A binder at this site faces a chemical problem: it must cover nonpolar and aromatic side chains that lie among many negatively charged aspartates and glutamates. The target is a lipocalin family protein from Winogradskyella, and the binder is a 64-residue minibinder.

Target sequence: MKTNKLLAILCLSLFLFNFTCSDDDNDDDQTTANEENIIGTWQFQSSTTNGVIDTDNDPCLSQLTITFSATKVTTNDVYGENCEMMETYVNGYSINGNILTVIDEGEAYDSEILTLNDTSFTIEDFDEGDVYTETYIRL

Starting binder: QVHGFRFVRRLPFMTKFKIRRIAKEAIAAGDREGIEEVLEQVRERSEYLYREFRAEVERRLAAQ

Folding the sequences together gives this model.
Amino acid sequence: MKTNKLLAILCLSLFLFNFTCSDDDNDDDQTTANEENIIGTWQFQSSTTNGVIDTDNDPCLSQLTITFSATKVTTNDVYGENCEMMETYVNGYSINGNILTVIDEGEAYDSEILTLNDTSFTIEDFDEGDVYTETYIRL
Amino acid sequence: QVHGFRFVRRLPFMTKFKIRRIAKEAIAAGDREGIEEVLEQVRERSEYLYREFRAEVERRLAAQ
């Protein structure tokens, strides 16, 4: 009887873990966490191409910021030889699980959130068979 | 330094999709003059991005 009780307890525990609503709610919980954590202003830190740190980025990227409100994302782009050119973009966005979608002129553009917490924000996207990541720090 | 301000291998996601969207719309409209105008604006930002986008535009036009 001890073996049967131990087996039943282990199976019940495994079933409880496997059948909990947390598994069914993971996308909603992830969406809520990401929607809360993404709010604020983020500064470009670094990027990778196919897992390799980019060393040829525009030095002005250290001044690139993105700011998320509840409904909009604002990009403060900086460029030019002396980082003297500035341009601001405002877009709608949405989050579903770990997918960040930005709407530009009615078109949807997706990236995957790899990391998003109190201090760090990393997204991944794909282009022509290459994998890009970019990491931002919270200001 | 060959191209002055062109250290950029590619643009970040937030600026890259905007430029790709503008180029896609110009190609779809069949407006060759508009395509060249967009490419010139990209070139003023980065010679490396210009070459990437020029190749993309030519690839898409050849596929039509």

All structures and effects on binding here are computed, presumably sensible estimates rather than measurements. At the start, the binder's Phe13, Met14 and Phe17 gather around target Val102. Each variant is made from, and compared with, the incumbent, the best design so far.

What comes of isoleucine in place of Thr15 and arginine in place of Ile22 in helix 1, plus arginine in place of Gln41 in helix 2?

Result: Predicted affinity is higher, making this the incumbent. In a shifted pose, Ile15 keeps target Asp77 and adds Tyr89. The arginines engage previously idle positions, Arg22 pairing with target Glu105 and Arg41 hydrogen-bonding to Tyr89. Any of the three could contribute.

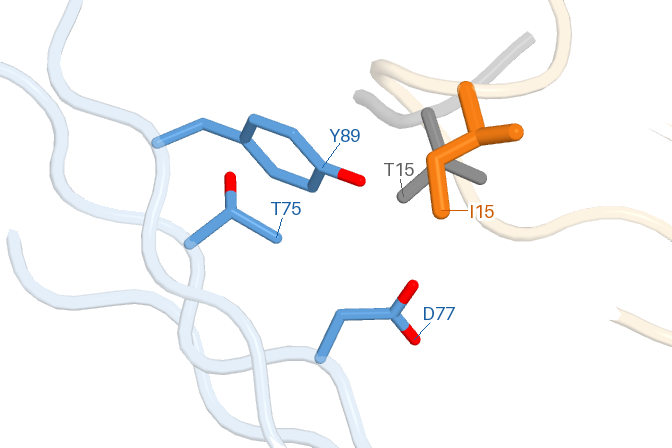
Isoleucine in place of Thr15 near target Asp77 and Tyr89, with the old side chain gray, the new orange and target residues blue. Here and below, any dashes link polar atoms that lie close in one sampled model; a bond that most other predictions lack is treated as absent in the text.

What about lysine in place of Arg22 and asparagine in place of Lys24, both in helix 1?

Result: Predicted affinity is about the same, so the incumbent stays. Salt bridges to target Glu105, Asp127 and Glu128 disappear, perhaps offset by wider packing of binder Phe13.

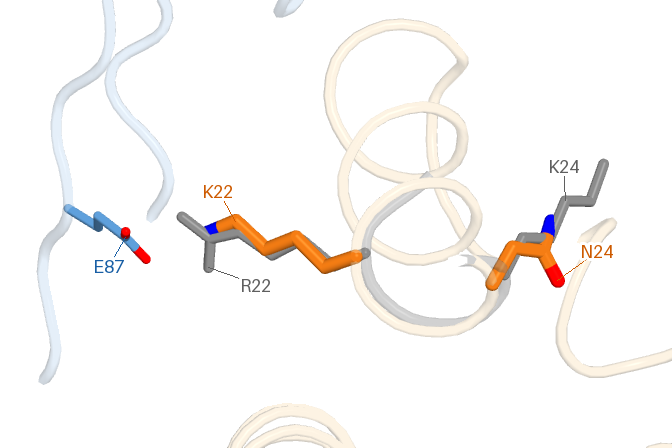
Lys22 and Asn24 with target Glu87, old binder overlaid.

How does leucine in place of Phe13 fare in helix 1?

Result: Predicted affinity hardly moves. The ring touches target Leu100, Val102 and Ile123, while leucine keeps only Ile123, suggesting that a smaller nonpolar group suffices.

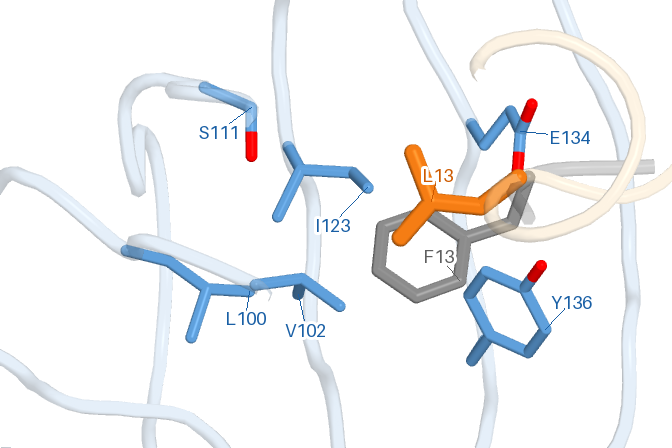
Leucine in place of Phe13, with target Val102 and Ile123.

What follows from isoleucine in place of His3 and glutamine in place of Leu11 in the opening loop, with aspartate in place of Glu44 in helix 2?

Result: Predicted affinity is similar. His3's hydrogen bonds to target Asp130 go and seem dispensable; the other two positions at most graze the target.

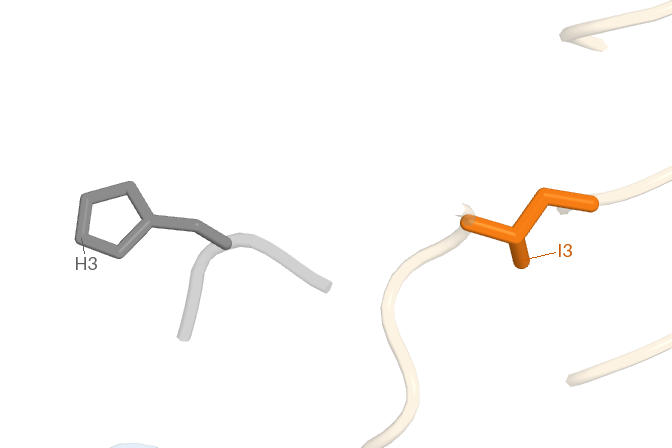
Isoleucine in place of His3, old binder overlaid.

What if helix 1 has threonine in place of Ile15 and lysine in place of Arg20?

Result: The variant has lower predicted affinity. Position 15 loses target Tyr89, and position 20 keeps its salt bridge to target Asp127 but not Asp125. Small, polar threonine may cover an aromatic ring less well.

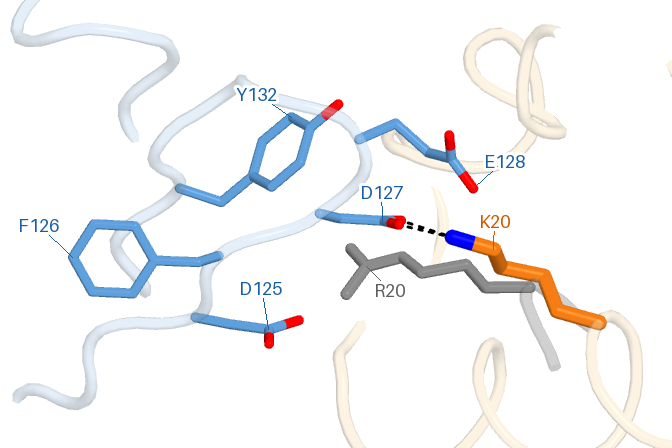
Lysine in place of Arg20, with target Asp125 and Asp127.

How about arginine in place of Lys16 and tyrosine in place of Arg21 in helix 1, with isoleucine in place of Arg45 in helix 2?

Result: Predicted affinity comes out lower. Position 16 keeps its salt bridges, but position 21 loses one to target Glu107, and position 45 those to Asp77 and Glu87. Shedding two positive charges beside these acids may be the cost.

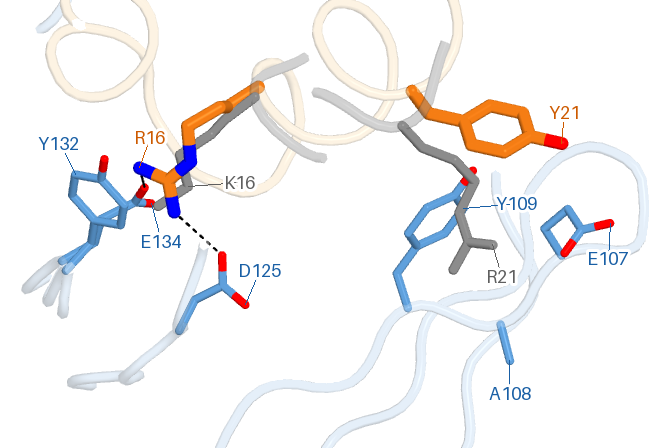
Arg16 and Tyr21, with target Glu107, Tyr109, Asp125 and Glu134.

What does asparagine in place of Arg10 do in the loop?

Result: Predicted affinity holds steady. A salt bridge to target Asp56 gives way to a glancing contact with Leu61, so that charge pair appears to add little.

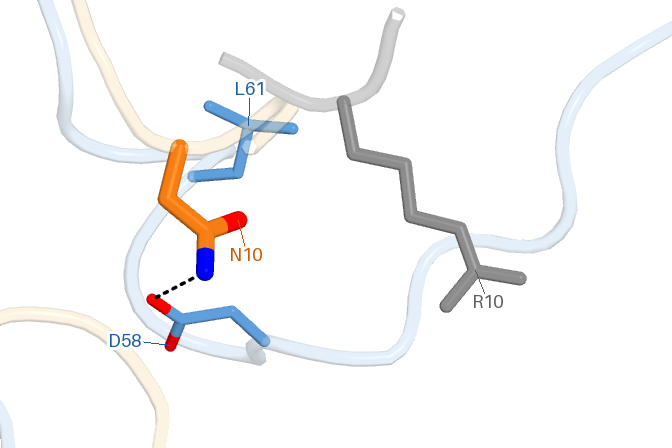
Asn10 with target Asp58 and Leu61, old binder overlaid.

And glutamine in place of loop residue Arg9, with lysine in place of both Arg20 and Arg21?

Result: There is little difference in predicted affinity. Gln9 keeps target Tyr132 but loses Thr49, and the lysines preserve the salt bridges. Tolerance of Lys20 here points toward Thr15 as the earlier liability.

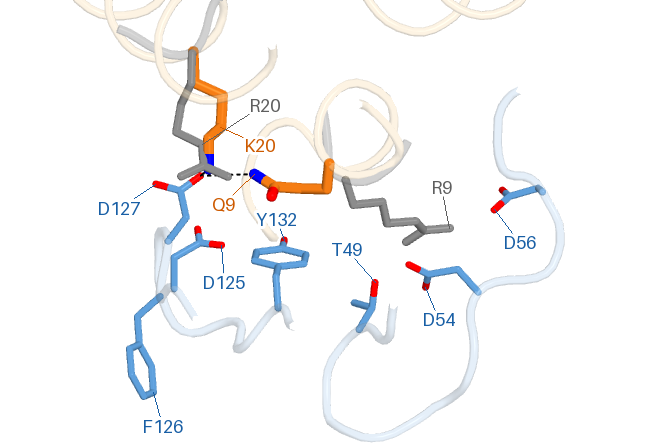
Gln9 and Lys20, with target Asp125, Asp127 and Tyr132.

What happens with histidine in place of Lys24 and, in helix 3, lysine in place of Arg60?

Result: Predicted affinity stays level. Both positions lose salt bridges to target Glu128, and position 24 also releases Asp127. Water may compete well for these charges.

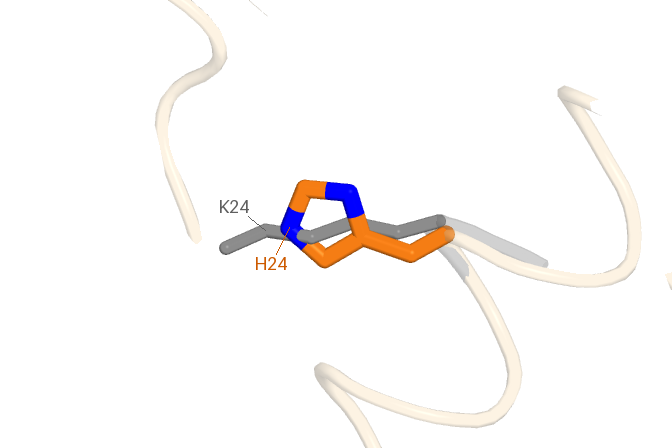
Histidine in place of Lys24, old binder overlaid.

What of tyrosine in place of Arg9, glycine in place of Phe17 in helix 1, and glutamate in place of Arg45?

Result: Lower affinity is predicted. Tyr9 retains target Tyr132, but glycine gives up most of the packing against target Tyr109 and may loosen the helix. Glu45 faces target Asp77 with a like charge, plausibly turning attraction into repulsion.

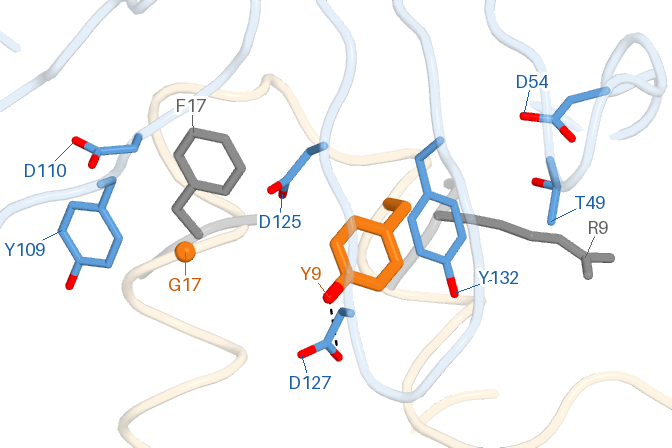
Tyr9 and Gly17, with target Tyr109 and Tyr132.

How does the binder take lysine in place of Arg10, isoleucine in place of Phe13 and tyrosine in place of Arg60?

Result: Predicted affinity is essentially unchanged. Lys10 still pairs with target Asp56, while Tyr60 loses Glu128. Ile13 retains target Ile123 and the backbone hydrogen bond to Glu134, again suggesting that the ring is optional.

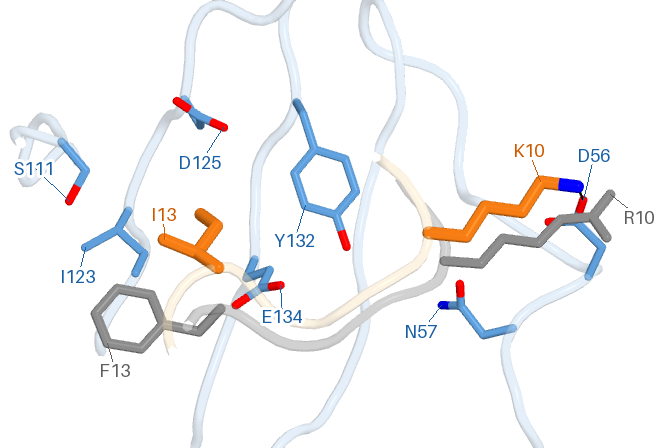
Lys10 and Ile13, with target Asp56, Ile123 and Glu134.

What if helix 1 carries phenylalanine in place of Lys18 and proline in place of Arg21?

Result: Predicted affinity is far lower. The old residues pair with target Asp104 and Glu107; the variant cannot be placed reliably, so its contacts are unknown. Proline lacks a backbone amide hydrogen and may disrupt the helix, compounding the lost charges.

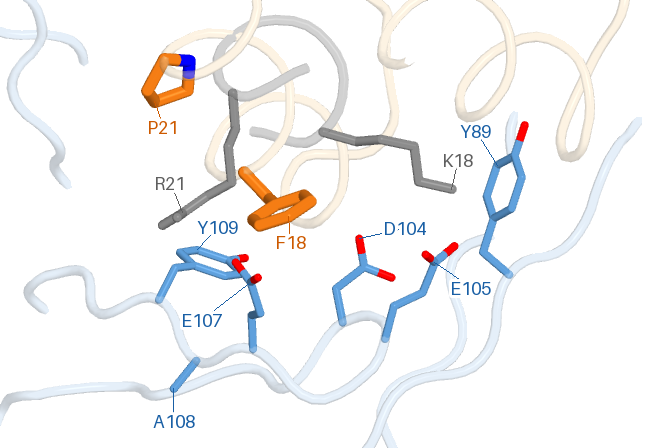
Phe18 and Pro21, with target Asp104 and Glu107.

What about isoleucine in place of Phe17 and glutamine in place of Lys18, in the same helix?

Result: Predicted affinity is higher, and both changes carry forward. As the pose shifts, position 17 keeps target Tyr109 and trades Asp125 for Val102 and Asp104. Gln18 exchanges a salt bridge to target Asp104 for hydrogen bonds to it and Asn91, and rests against Tyr89. Closer fit may outweigh the lost charge.

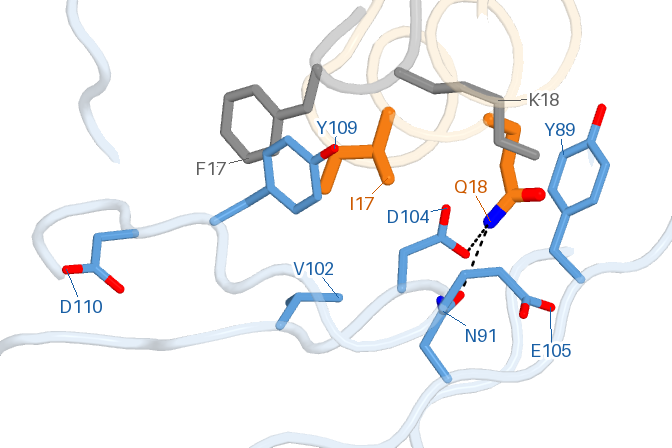
Ile17 and Gln18, with target Tyr89, Asn91, Val102 and Asp104.

What comes of methionine in place of Gln18, lysine in place of Arg21 and glycine in place of Lys24?

Result: This combination lowers predicted affinity. Methionine loses glutamine's contacts, and Lys21 switches its salt bridge from target Asp104 to Glu107. Position 24 has no lasting contact either way, though glycine could destabilize the helix.

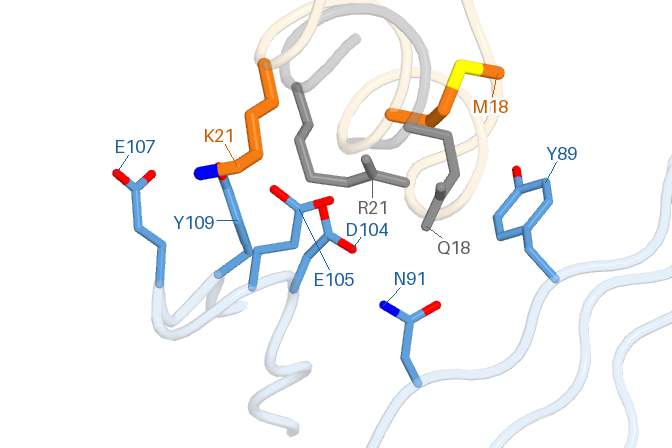
Met18 and Lys21, with target Asn91, Asp104 and Glu107.

How does glycine in place of Arg10 fare?

Result: Predicted affinity is much the same. Salt bridges to target Asp54 and Asp56 vanish, leaving a brush with Tyr132, further evidence that this loop charge is expendable.

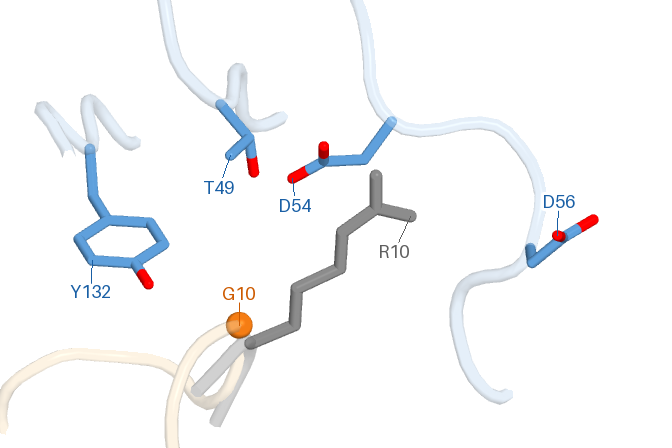
Gly10 with target Asp54, Asp56 and Tyr132.

And asparagine in place of Arg10, lysine in place of Arg22 and alanine in place of Arg45?

Result: No clear change in affinity is predicted. Asn10 trades its salt bridges for packing on target Tyr132, Lys22 keeps target Glu87, and Ala45 loses target Asp58 and Asp77. Arg45 thus seems inessential, at least in this incumbent.

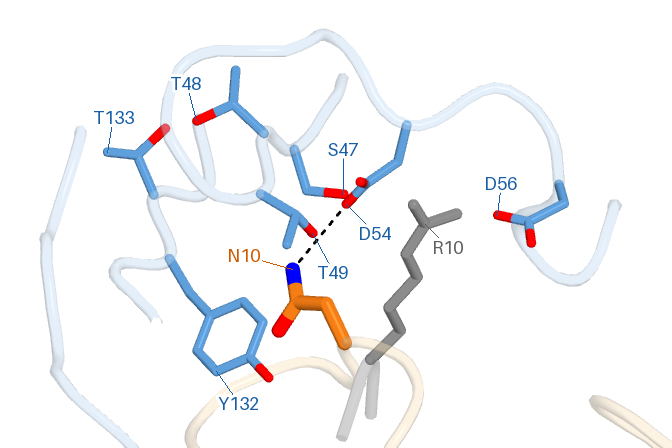
Asn10 with target Asp54, Asp56 and Tyr132.

What does lysine in place of Arg6 do in the loop?

Result: Predicted affinity remains comparable. Lysine touches target Glu128 where arginine has no stable partner, to no evident benefit.

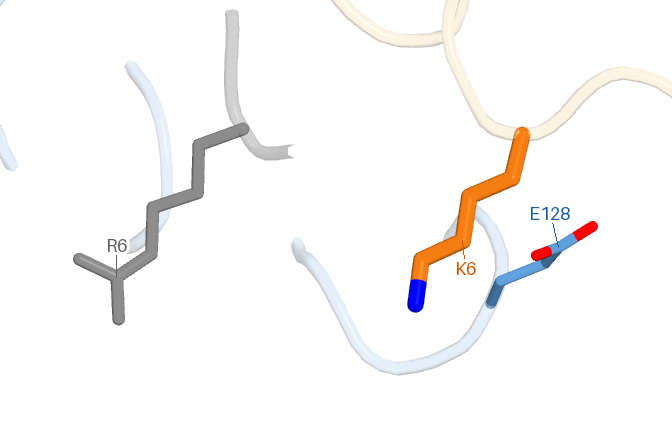
Lys6 with target Glu128, old binder overlaid.

What does methionine in place of neighbouring Phe7 do?

Result: Higher predicted affinity makes this the incumbent. Neither residue holds a target contact, so direct interactions do not explain the gain. Elsewhere, binder Gly4, Arg6 and Pro12 gain contacts, while Ile15 and Ile17 lose some.

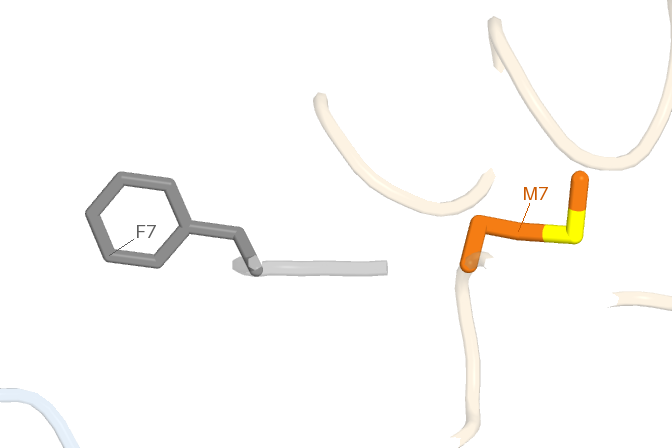
Methionine in place of Phe7, old binder overlaid.

What follows from serine in place of Arg9, valine in place of Arg21 and, in helix 3, proline in place of Tyr48?

Result: Predicted affinity is higher, and all three are kept. Ser9 loses the salt bridge to target Asp130 but hydrogen-bonds to Asp127. Val21 gives up its predecessor's bridge to target Asp104 and adds packing against Tyr109, which may suit a nonpolar group. Position 48 stays off the interface, and no change can be credited alone.

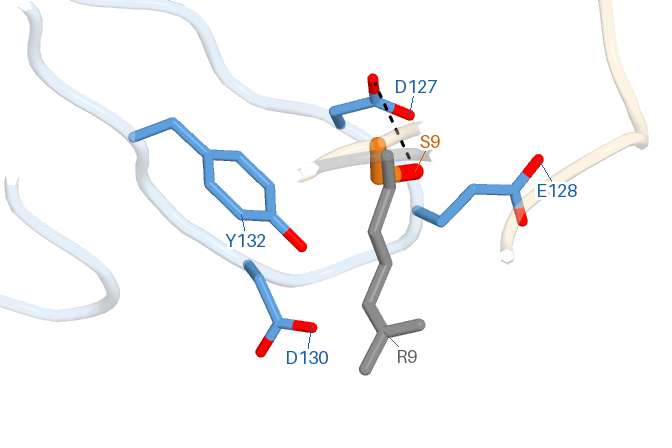
Serine in place of Arg9, with target Asp127, Asp130 and Tyr132.

This last variant is the best overall, with far higher predicted affinity than the start and a confidently modelled interface. It carries Met7, Ser9, Ile15, Ile17, Gln18, Val21, Arg22, Arg41 and Pro48.

Final binder: QVHGFRMVSRLPFMIKIQIRVRAKEAIAAGDREGIEEVLERVRERSEPLYREFRAEVERRLAAQ

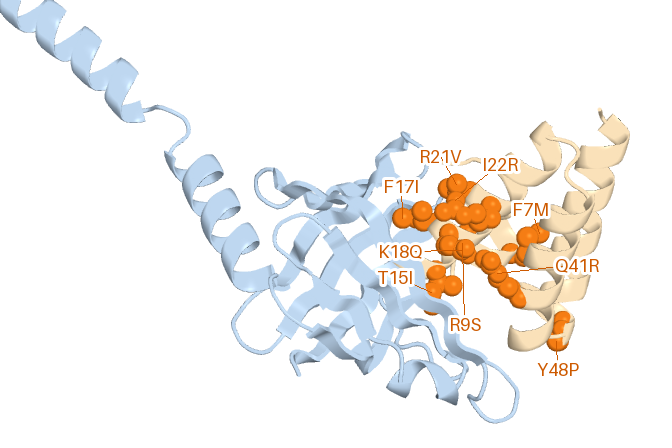
The final complex, target pale blue and binder pale orange, with side chains that differ from the start as orange spheres.

The predictions favor an interface carried by a largely nonpolar face of helix 1. Binder position 13 accepts phenylalanine, leucine or isoleucine against target Ile123, beside the untested binder residues Pro12 and Met14. The favored combinations put isoleucine at 15 and 17, glutamine at 18 and valine at 21, spanning the target from Leu64 and Tyr89 to Val102 and Tyr109.

Around that face, positive side chains at binder positions 16, 20, 22, 41 and 45 meet target acids, although several charges, including those at 10, 24 and 45, can go with little predicted cost. The changes to avoid, each seen only alongside others, are proline or glycine within helix 1, threonine at 15, large nonpolar residues at 18, an acid at 45, and tyrosine at 21 combined with isoleucine at 45 and arginine at 16.